# A nanobody against a DUF2218 domain

A lysine projects from a loop on this target, with histidines nearby, offering a positive charge amid rings that can both pack and hydrogen-bond. The target is a DUF2218 domain-containing protein from a Solirubrobacterales bacterium, and the binder is a nanobody.

Target sequence: MTQITSRAEVTTDKPVAYMRQLCKHFGHKVDASFGDDTGYMQFDFGRCDLHANNGTLTLDVSAADAESHVRMERVIGSHLERFGRRDELSVAWQG

Starting nanobody: QVQLVETGGGLVQPGGSLRLSCAASGFDIEFSDMGWARQVPGKGLEWVSYIDDIGDISYQDSVKGRFTISRDNAKSTVYLQMNSLKPEDTAVYYCATRRFDVSTEEYKPSWGQGTQVTVSS

The predicted pose of the binder on its target:
């Protein structure tokens, strides 16, 4: 099974805080965890790996099929944009 | 303030259909768990259906195949389409939300006032 992947690089001065917020939010529904500057969220329909660097939160999503991949992008992207509304966060996916 | 207002209840014959609507305000339904519960006369409150913020949908076994939950995020409205209604579906139906609070890591419940559904000949 070939995985379909994409990446978003989100510019923010709070990449660790947003990573933790995402992982905490979904951690009550799915297997999610984080360390100091990395994290992951494992959904039934796909996976997101997170990397927090100075000024950037990197989101790597993967899924087994196109429908699941679109679902991953929509779920992760919309939640981060909602959490970061005050900071005007924008998530753009590149395959 | 969180507010949930149910409409669409009424009297219907067995086999009939009704569509319940739940208008929500004060929060973003797209990022909340939304659902329906019912209070059956002489019984306790029971879950009917929910739709969560990652798109998963669940139904009580007795309504599977007959009821459909859906939502329209732009209208801030959740629906319950009820088909093939039976007398045992008679109840007050409540819209409910459970919003996740990141700071406490707990879901916060809220309920509407309810709408009566009566299925009888």
């Amino acid at each position: 099974m070939t995985q379909i992947t994409s990446r978003a690089e989100v510019t923010t001065d709070k990449p660790v805080a947003y990573m933790r917020q995402l992982c905490k939010h979904f951690g009550h529904k799915v297997d999610a965890s984080f360390g100091d500057d990395t994290g992951y969220m494992q959904f039934d329909f796909g996976r997101c790996d997170l990397h927090a660097n100075n000024g950037t939160l990197t989101l790597d999503v993967s899924a087994a099929d196109a429908e699941s991949h679109v679902r991953m992008e929509r779920v992760i992207g919309s939640h981060l944009e909602r959490f970061g509304r005050r900071d005007e966060l924008s998530v753009a996916w590149q395959g | 303030q969180v507010q949930l207002v149910e409409t669409g209840g009424g009297l219907v014959q067995p086999g009939g259909s009704l569509r319940l609507s739940c208008a929500a305000s004060g929060f973003d339904i797209e990022f909340s768990d939304m659902g329906w519960a019912r209070q059956v006369p002489g019984k306790g409150l029971e879950w009917v259906s929910y739709i969560d913020d990652i798109g998963d949908i669940s139904y009580q076994d007795s309504v599977k195949g007959r009821f459909t939950i859906s939502r329209d995020n732009a209208k801030s409205t959740v629906y319950l389409q009820m088909n093939s209604l039976k007398p045992e579906d008679t109840a007050v139906y409540y819209c409910a939300t459970r919003r996740f609070d990141v700071s406490t890591e707990e879901y916060k419940p809220s309920w509407g006032q309810g709408t009566q559904v009566t299925v009888s000949s």

All structures and binding effects here are inferred by computation, not observed. Numbering is sequential along each chain, with no antibody scheme.

The lysine is target K29, which forms salt bridges with binder D33 in CDR1 and D53 in CDR2. CDR1 also meets the helix bearing target S78, H79 and R82, while CDR3 lies against target Q21, H25 and H28. Each mutant is built from and compared with the working design, the best so far. Changes are always in the binder.

## F31G + G55F + D56G

Predicted affinity after F31G + G55F + D56G is reduced. Binder F31 in CDR1 rests on target S78, H79 and R82, while in CDR2, D56 pairs with target R71 and G55 grazes it. The glycines remove a ring and a charge, and F55 adds bulk. The mutant has no reliable pose, so these explanations are inferences from the old contacts.

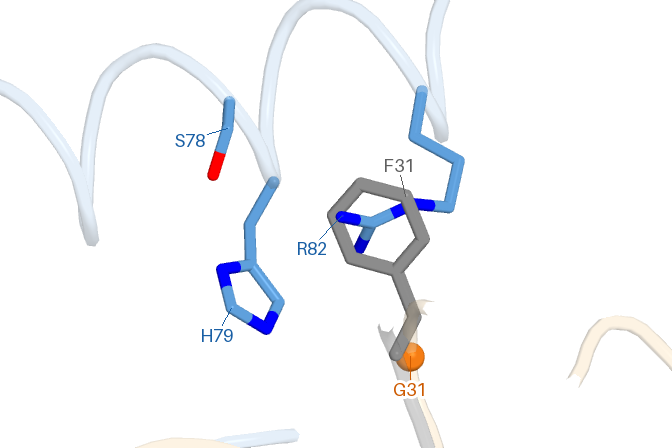
F31G beside target S78, H79 and R82, with the old side chain gray, the new orange and target residues blue. Dashes in these pictures mark polar contacts in a single prediction; some don't hold up in repeat predictions, and the text doesn't count them.

## D28Y + E105V + Y107K

D28Y + E105V + Y107K yields a binder predicted to grip less firmly than the working design. Binder D28 in CDR1 loses the charge that pairs with target R82. In CDR3, E105 only brushes target K24 and H28, but Y107 hydrogen-bonds to target K29, which a lysine might repel. The new contacts are uncertain.

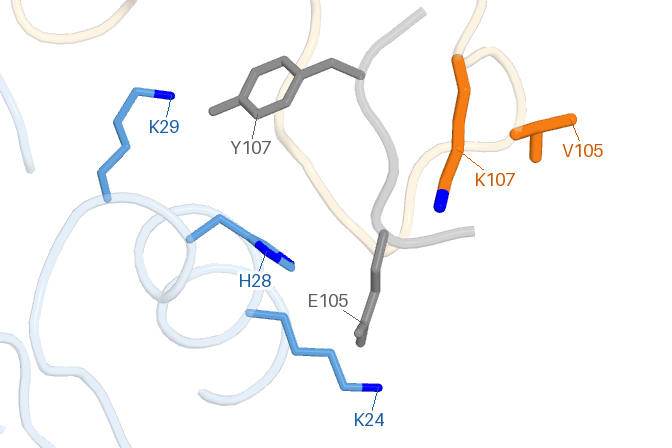
Y107K and E105V, laid onto the earlier pose, near target K24, H28 and K29.

## D53G + E105T

The D53G + E105T mutant probably binds less strongly, by prediction. Binder D53 bridges to target K29, hydrogen-bonds to H25 and H79, and packs against H79. Glycine has no side chain for those jobs, a likelier cost than altering the lightly engaged E105, though no dependable pose confirms it.

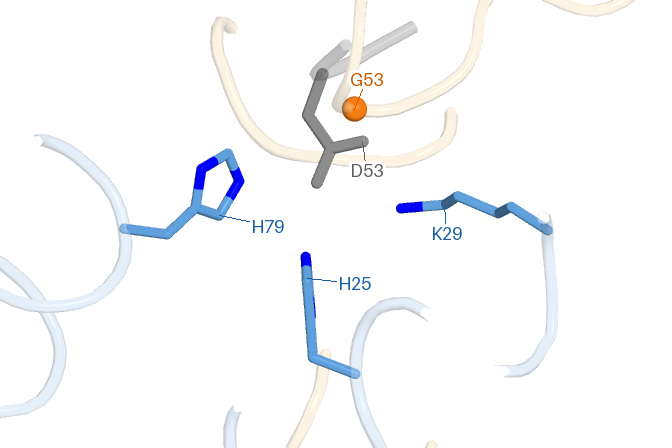
D53G among target H25, K29 and H79.

## F31Y + D56G + F100L

In a word, the prediction for F31Y + D56G + F100L is worse. Y31 adds a hydroxyl to the ring lying on target S78, H79 and R82, and G56 cannot pair with R71. In CDR3, leucine replaces the flat ring against target H25 and H28. Without a settled pose, any of the three could be responsible.

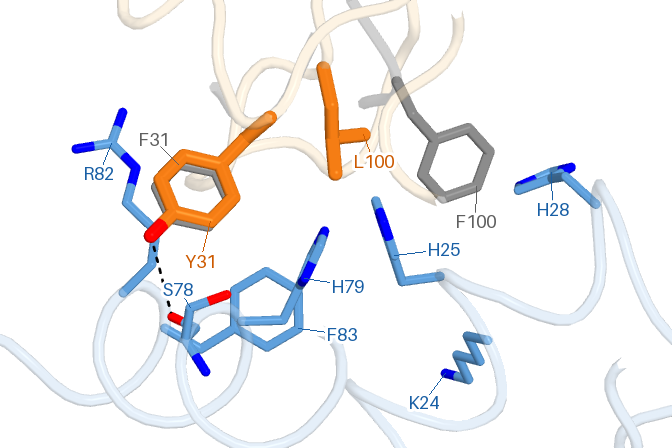
F31Y and F100L with target H25, H28, S78, H79 and R82.

## D33M + D53H

Modelled affinity drops after D33M + D53H. Both binder aspartates pair with target K29, and neither replacement is negatively charged. Histidine can still hydrogen-bond, but may be too bulky between target H25 and H79. The mutant cannot be placed with confidence.

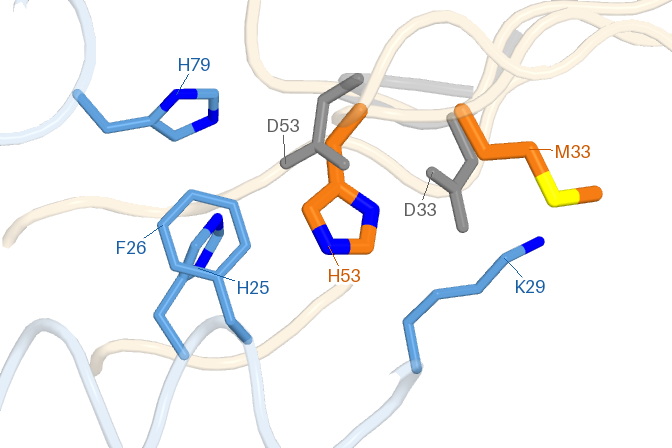
D53H and D33M near target H25, F26, K29 and H79.

## D33E + D52Q + V102T

D33E + D52Q + V102T gives a looser predicted grip. Binder D33 and D52 both touch target K29; the changes lengthen both side chains and neutralize the second. In CDR3, threonine adds polarity where valine rests on target Q21. Reach may matter as well as charge, but the pose is too uncertain to tell.

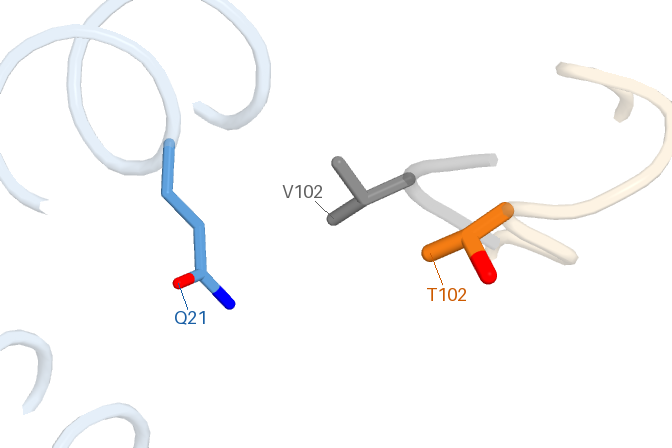
V102T, laid onto the earlier pose, beside target Q21.

## F100H + E105S

The F100H + E105S mutant is expected to bind about as strongly as the working design. Binder H100 keeps the packing on target H25 but not H28, and S105 makes no lasting contact. The binder's D28 salt bridge to R82 and Y107 hydrogen bond to K29 also disappear. The contacts do not explain why these losses cost so little. The starting nanobody remains the working design.

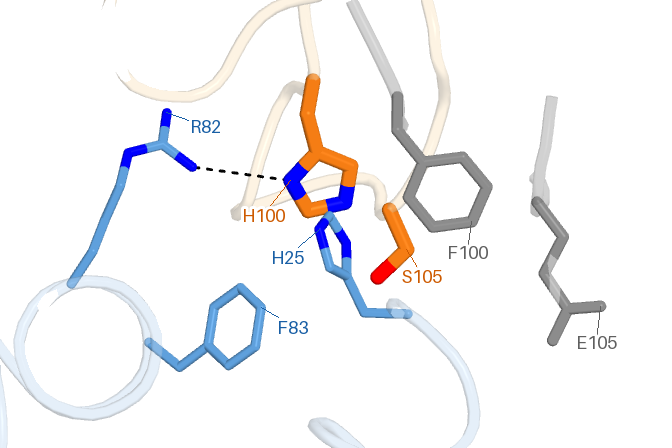
F100H and E105S near target H25, R82 and F83, with the old binder laid onto the new pose.

## D28G + D53E

The computed verdict on D28G + D53E is worse. Glycine removes the binder's partner for target R82. E53 keeps its charge, but an extra carbon may carry it out of register with target H25, K29 and H79. No clear pose emerges to separate these effects.

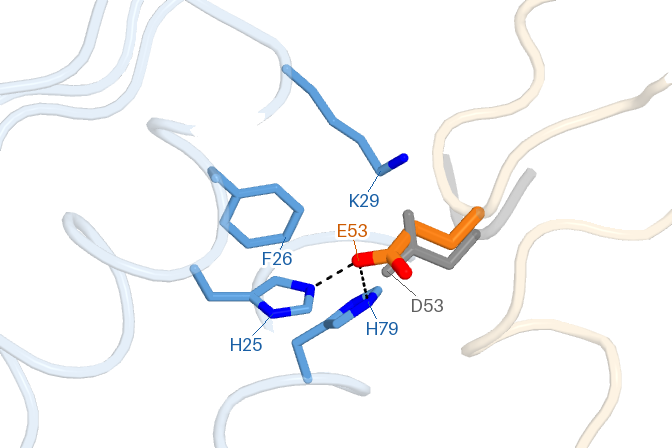
D53E near target H25, F26, K29 and H79.

## D33W + D53Q

Affinity after D33W + D53Q is predicted to fall. Again both salt bridges to target K29 are forfeited. Glutamine offers hydrogen bonds without charge, and tryptophan may crowd the lysine, though the mutant's position is unresolved.

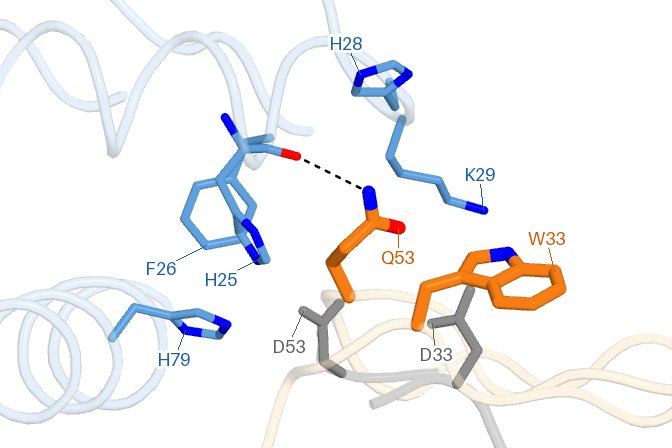
D53Q and D33W near target H25, H28, K29 and H79.

## D28Y + D52Y

D28Y + D52Y yields a binder modelled to hold on less firmly. Binder D28 pairs with target R82, and D52 lies against K29. Aromatic rings can interact favorably with such cations, but no trustworthy pose shows these tyrosines doing so.

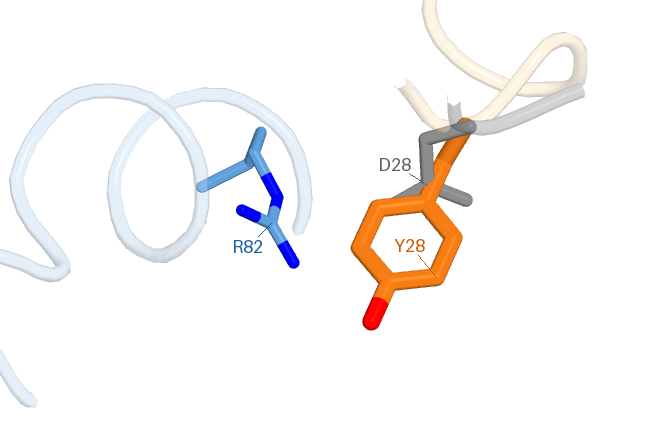
D28Y beside target R82.

## D33E + D53K

The D33E + D53K mutant is expected to bind more weakly. E33 lengthens one partner of target K29, while K53 reverses the other's charge and discards the carboxylate that bonds to target H25 and H79. Repulsion is plausible, although the new arrangement is unknown.

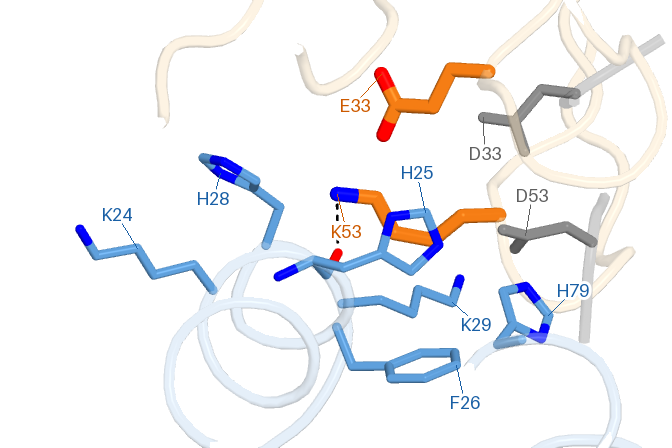
D53K and D33E near target H25, H28, K29 and H79.

## D28Y + V102N + E105Q

Summed up, D28Y + V102N + E105Q is predicted to be worse. The binder gives up its salt bridge to target R82, trades a hydrophobic contact with Q21 for an amide, and loses an acid near K24. With no firm pose, the cost cannot be divided among them.

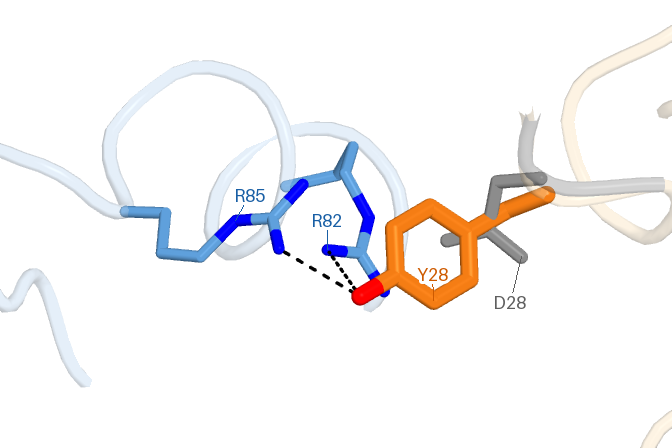
D28Y near target R82 and R85.

## R98L + Y107N

Predicted affinity after R98L + Y107N is greatly improved. In CDR3, R98 has no stable target contact, whereas L98 packs against target H28. Y107 hydrogen-bonds to target K29, whereas N107 bonds to the backbone of K24 and H25, and both bonds to and packs on H28.

Elsewhere, binder D33 gains a hydrogen bond to target H28, E105 gains a salt bridge to R20, and F100 leaves H28. A compact amide suits exposed backbone at the end of a helix, and removing an arginine may ease the approach to this basic surface. Neither change is tested alone, so they share the credit. Both are carried into the new working design.

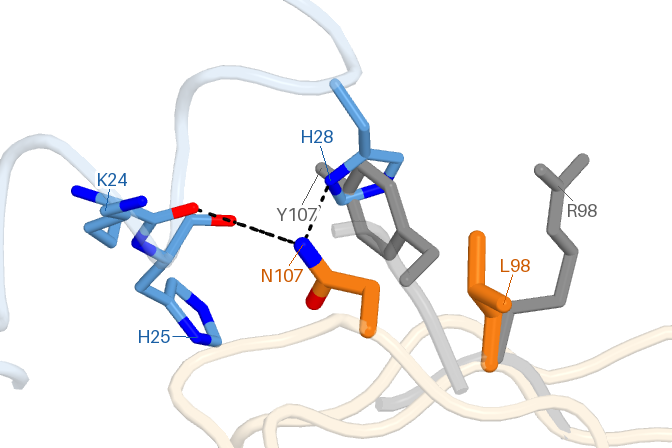
Y107N and R98L near target K24, H25 and H28, with the old binder laid onto the new pose.

## I54V + V102I + K108I

I54V + V102I + K108I yields a binder predicted to grip more firmly than the working design. In CDR2, the smaller V54 keeps isoleucine's packing on target F26, F45 and V75 and its backbone hydrogen bond to R71, but lets go of K29 and F43. In CDR3, V102 only skims target Q21, while the longer I102 reaches F83, a suitably hydrophobic partner.

Binder position 108 makes no steady contact either way, and E105 now packs on target K24. The gain may come from a better CDR3 fit or one less positive charge, but no change is isolated. All three join the working design.

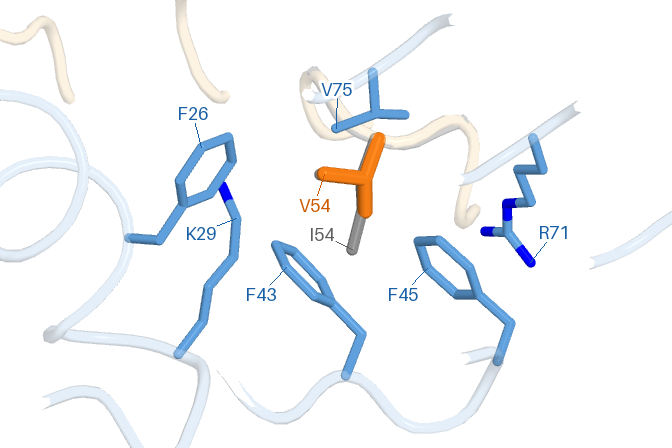
I54V among target F26, K29, F43, F45, R71 and V75.

## L98K + F100V

The L98K + F100V mutant is predicted to bind far less strongly. Lysine restores a positive charge where binder L98 rests on target H28. F100 now spans target Q21, K24, H25 and F83, probably more surface than valine can cover. No credible pose is found.

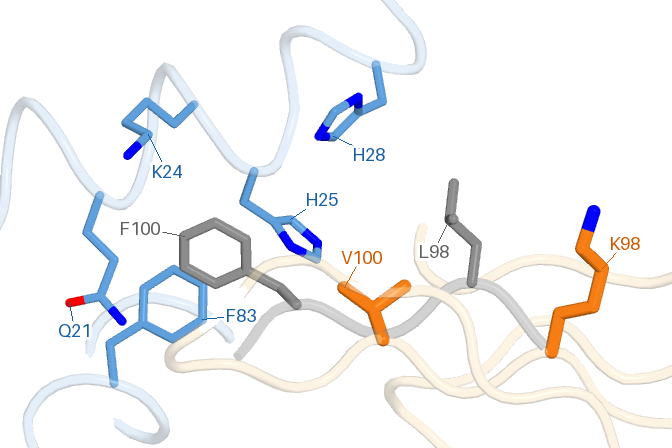
F100V and L98K near target Q21, K24, H25, H28 and F83.

## V54N + E105Y

For V54N + E105Y, the forecast is much worse. Asparagine brings a polar group to the hydrophobic patch of target F26, F45 and V75. Binder E105, once peripheral, now forms salt bridges with target R20 and K24, hydrogen-bonds to Q21 and packs on all three. Tyrosine cannot supply that charge, and its placement is uncertain.

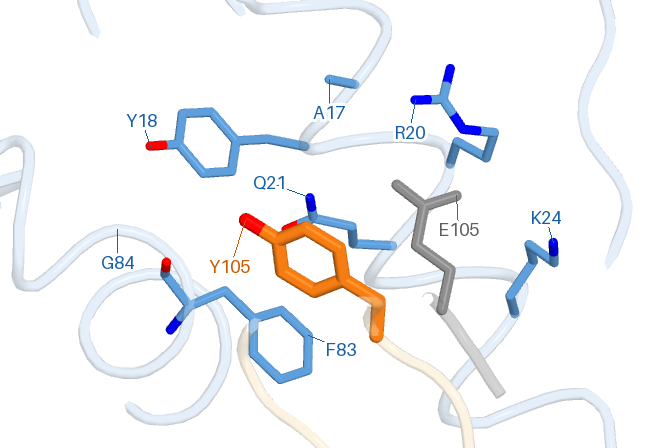
E105Y, laid onto the earlier pose, near target R20, Q21 and K24.

## D28L + F100L + E105V

Computed affinity falls sharply after D28L + F100L + E105V. Binder D28 now pairs with target R82 and R85, and E105 with R20 and K24, so hydrophobic replacements would leave both basic patches without their acids. L100 also lacks the ring that meets target H25 and F83. The model finds no convincing pose.

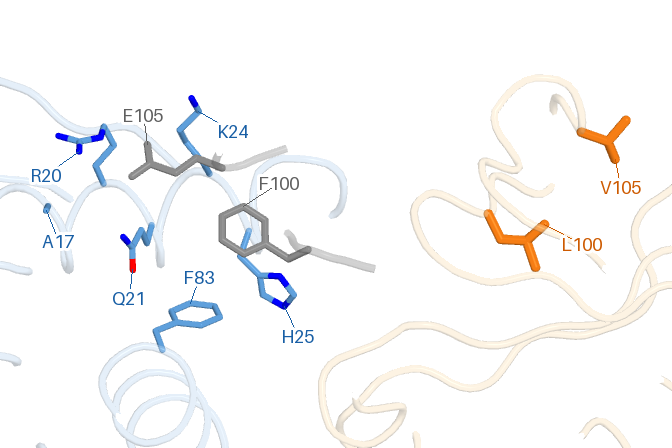
E105V and F100L, laid onto the earlier pose, near target R20, K24, H25 and F83.

## D33T + D52G + V54E

D33T + D52G + V54E gives a far weaker predicted hold. Threonine cannot reproduce binder D33's salt bridge to target K29 and may miss its hydrogen bond to H28. D52 only grazes K29, but E54 would press a charge against target F26, F45 and V75. These remain inferences, since the pose is unreliable.

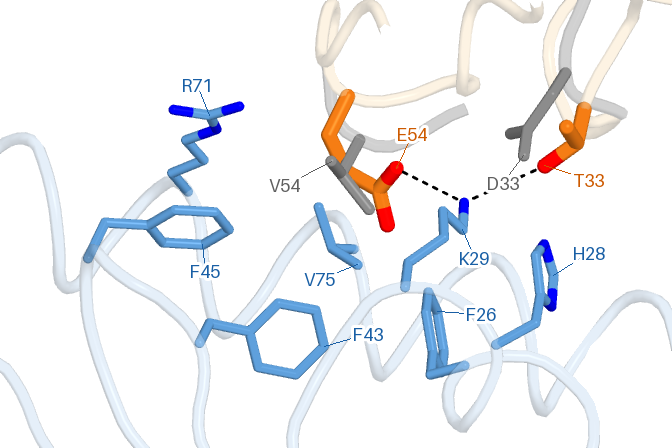
V54E and D33T near target F26, H28, K29, F45 and V75.

## F100H + I102Q

The F100H + I102Q mutant is expected to bind much less strongly. Both binder positions pack on target F83, and both become more polar. F100H was tolerated earlier alongside E105S, so the cost may come from I102Q, or from F100's broader contacts in this design. No confident placement settles the question.

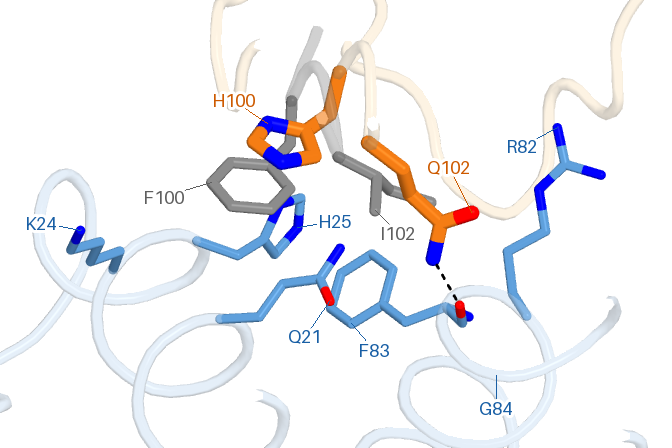
F100H and I102Q near target Q21, K24, H25 and F83.

## What this target wants from a binder

The best design carries I54V + R98L + V102I + Y107N + K108I. It has a confidently modelled interface and is predicted to bind far better than the starting nanobody.

Final sequence: QVQLVETGGGLVQPGGSLRLSCAASGFDIEFSDMGWARQVPGKGLEWVSYIDDVGDISYQDSVKGRFTISRDNAKSTVYLQMNSLKPEDTAVYYCATLRFDISTEENIPSWGQGTQVTVSS

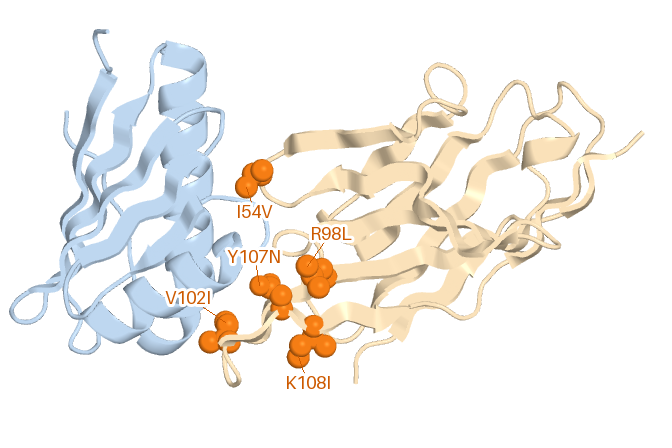
The final complex, with the target pale blue, the binder pale orange and changed side chains as orange spheres.

The predictions favor acids facing the target's basic residues. Binder D33 and D53 meet K29 and nearby histidines, D28 meets R82 and R85, D56 meets R71, and E105 meets R20 and K24. Every mutant altering D33 or D53 fares worse, even with glutamate, although each carries other changes.

They also favor hydrophobic side chains among these charges: binder F31 against target S78, H79 and R82, V54 on F26, F45 and V75, L98 on H28, F100 across Q21, K24, H25 and F83, and I102 on F83. At binder position 107, they favor a small amide that reaches the backbone of target K24 and H25.

They suggest avoiding positive charge at binder positions 53, 98 and 107, polar side chains at 54 and 102, smaller aliphatic replacements for F100, and loss of the paired acids. Because every mutant combines changes, these preferences are better supported as a pattern than at any single position.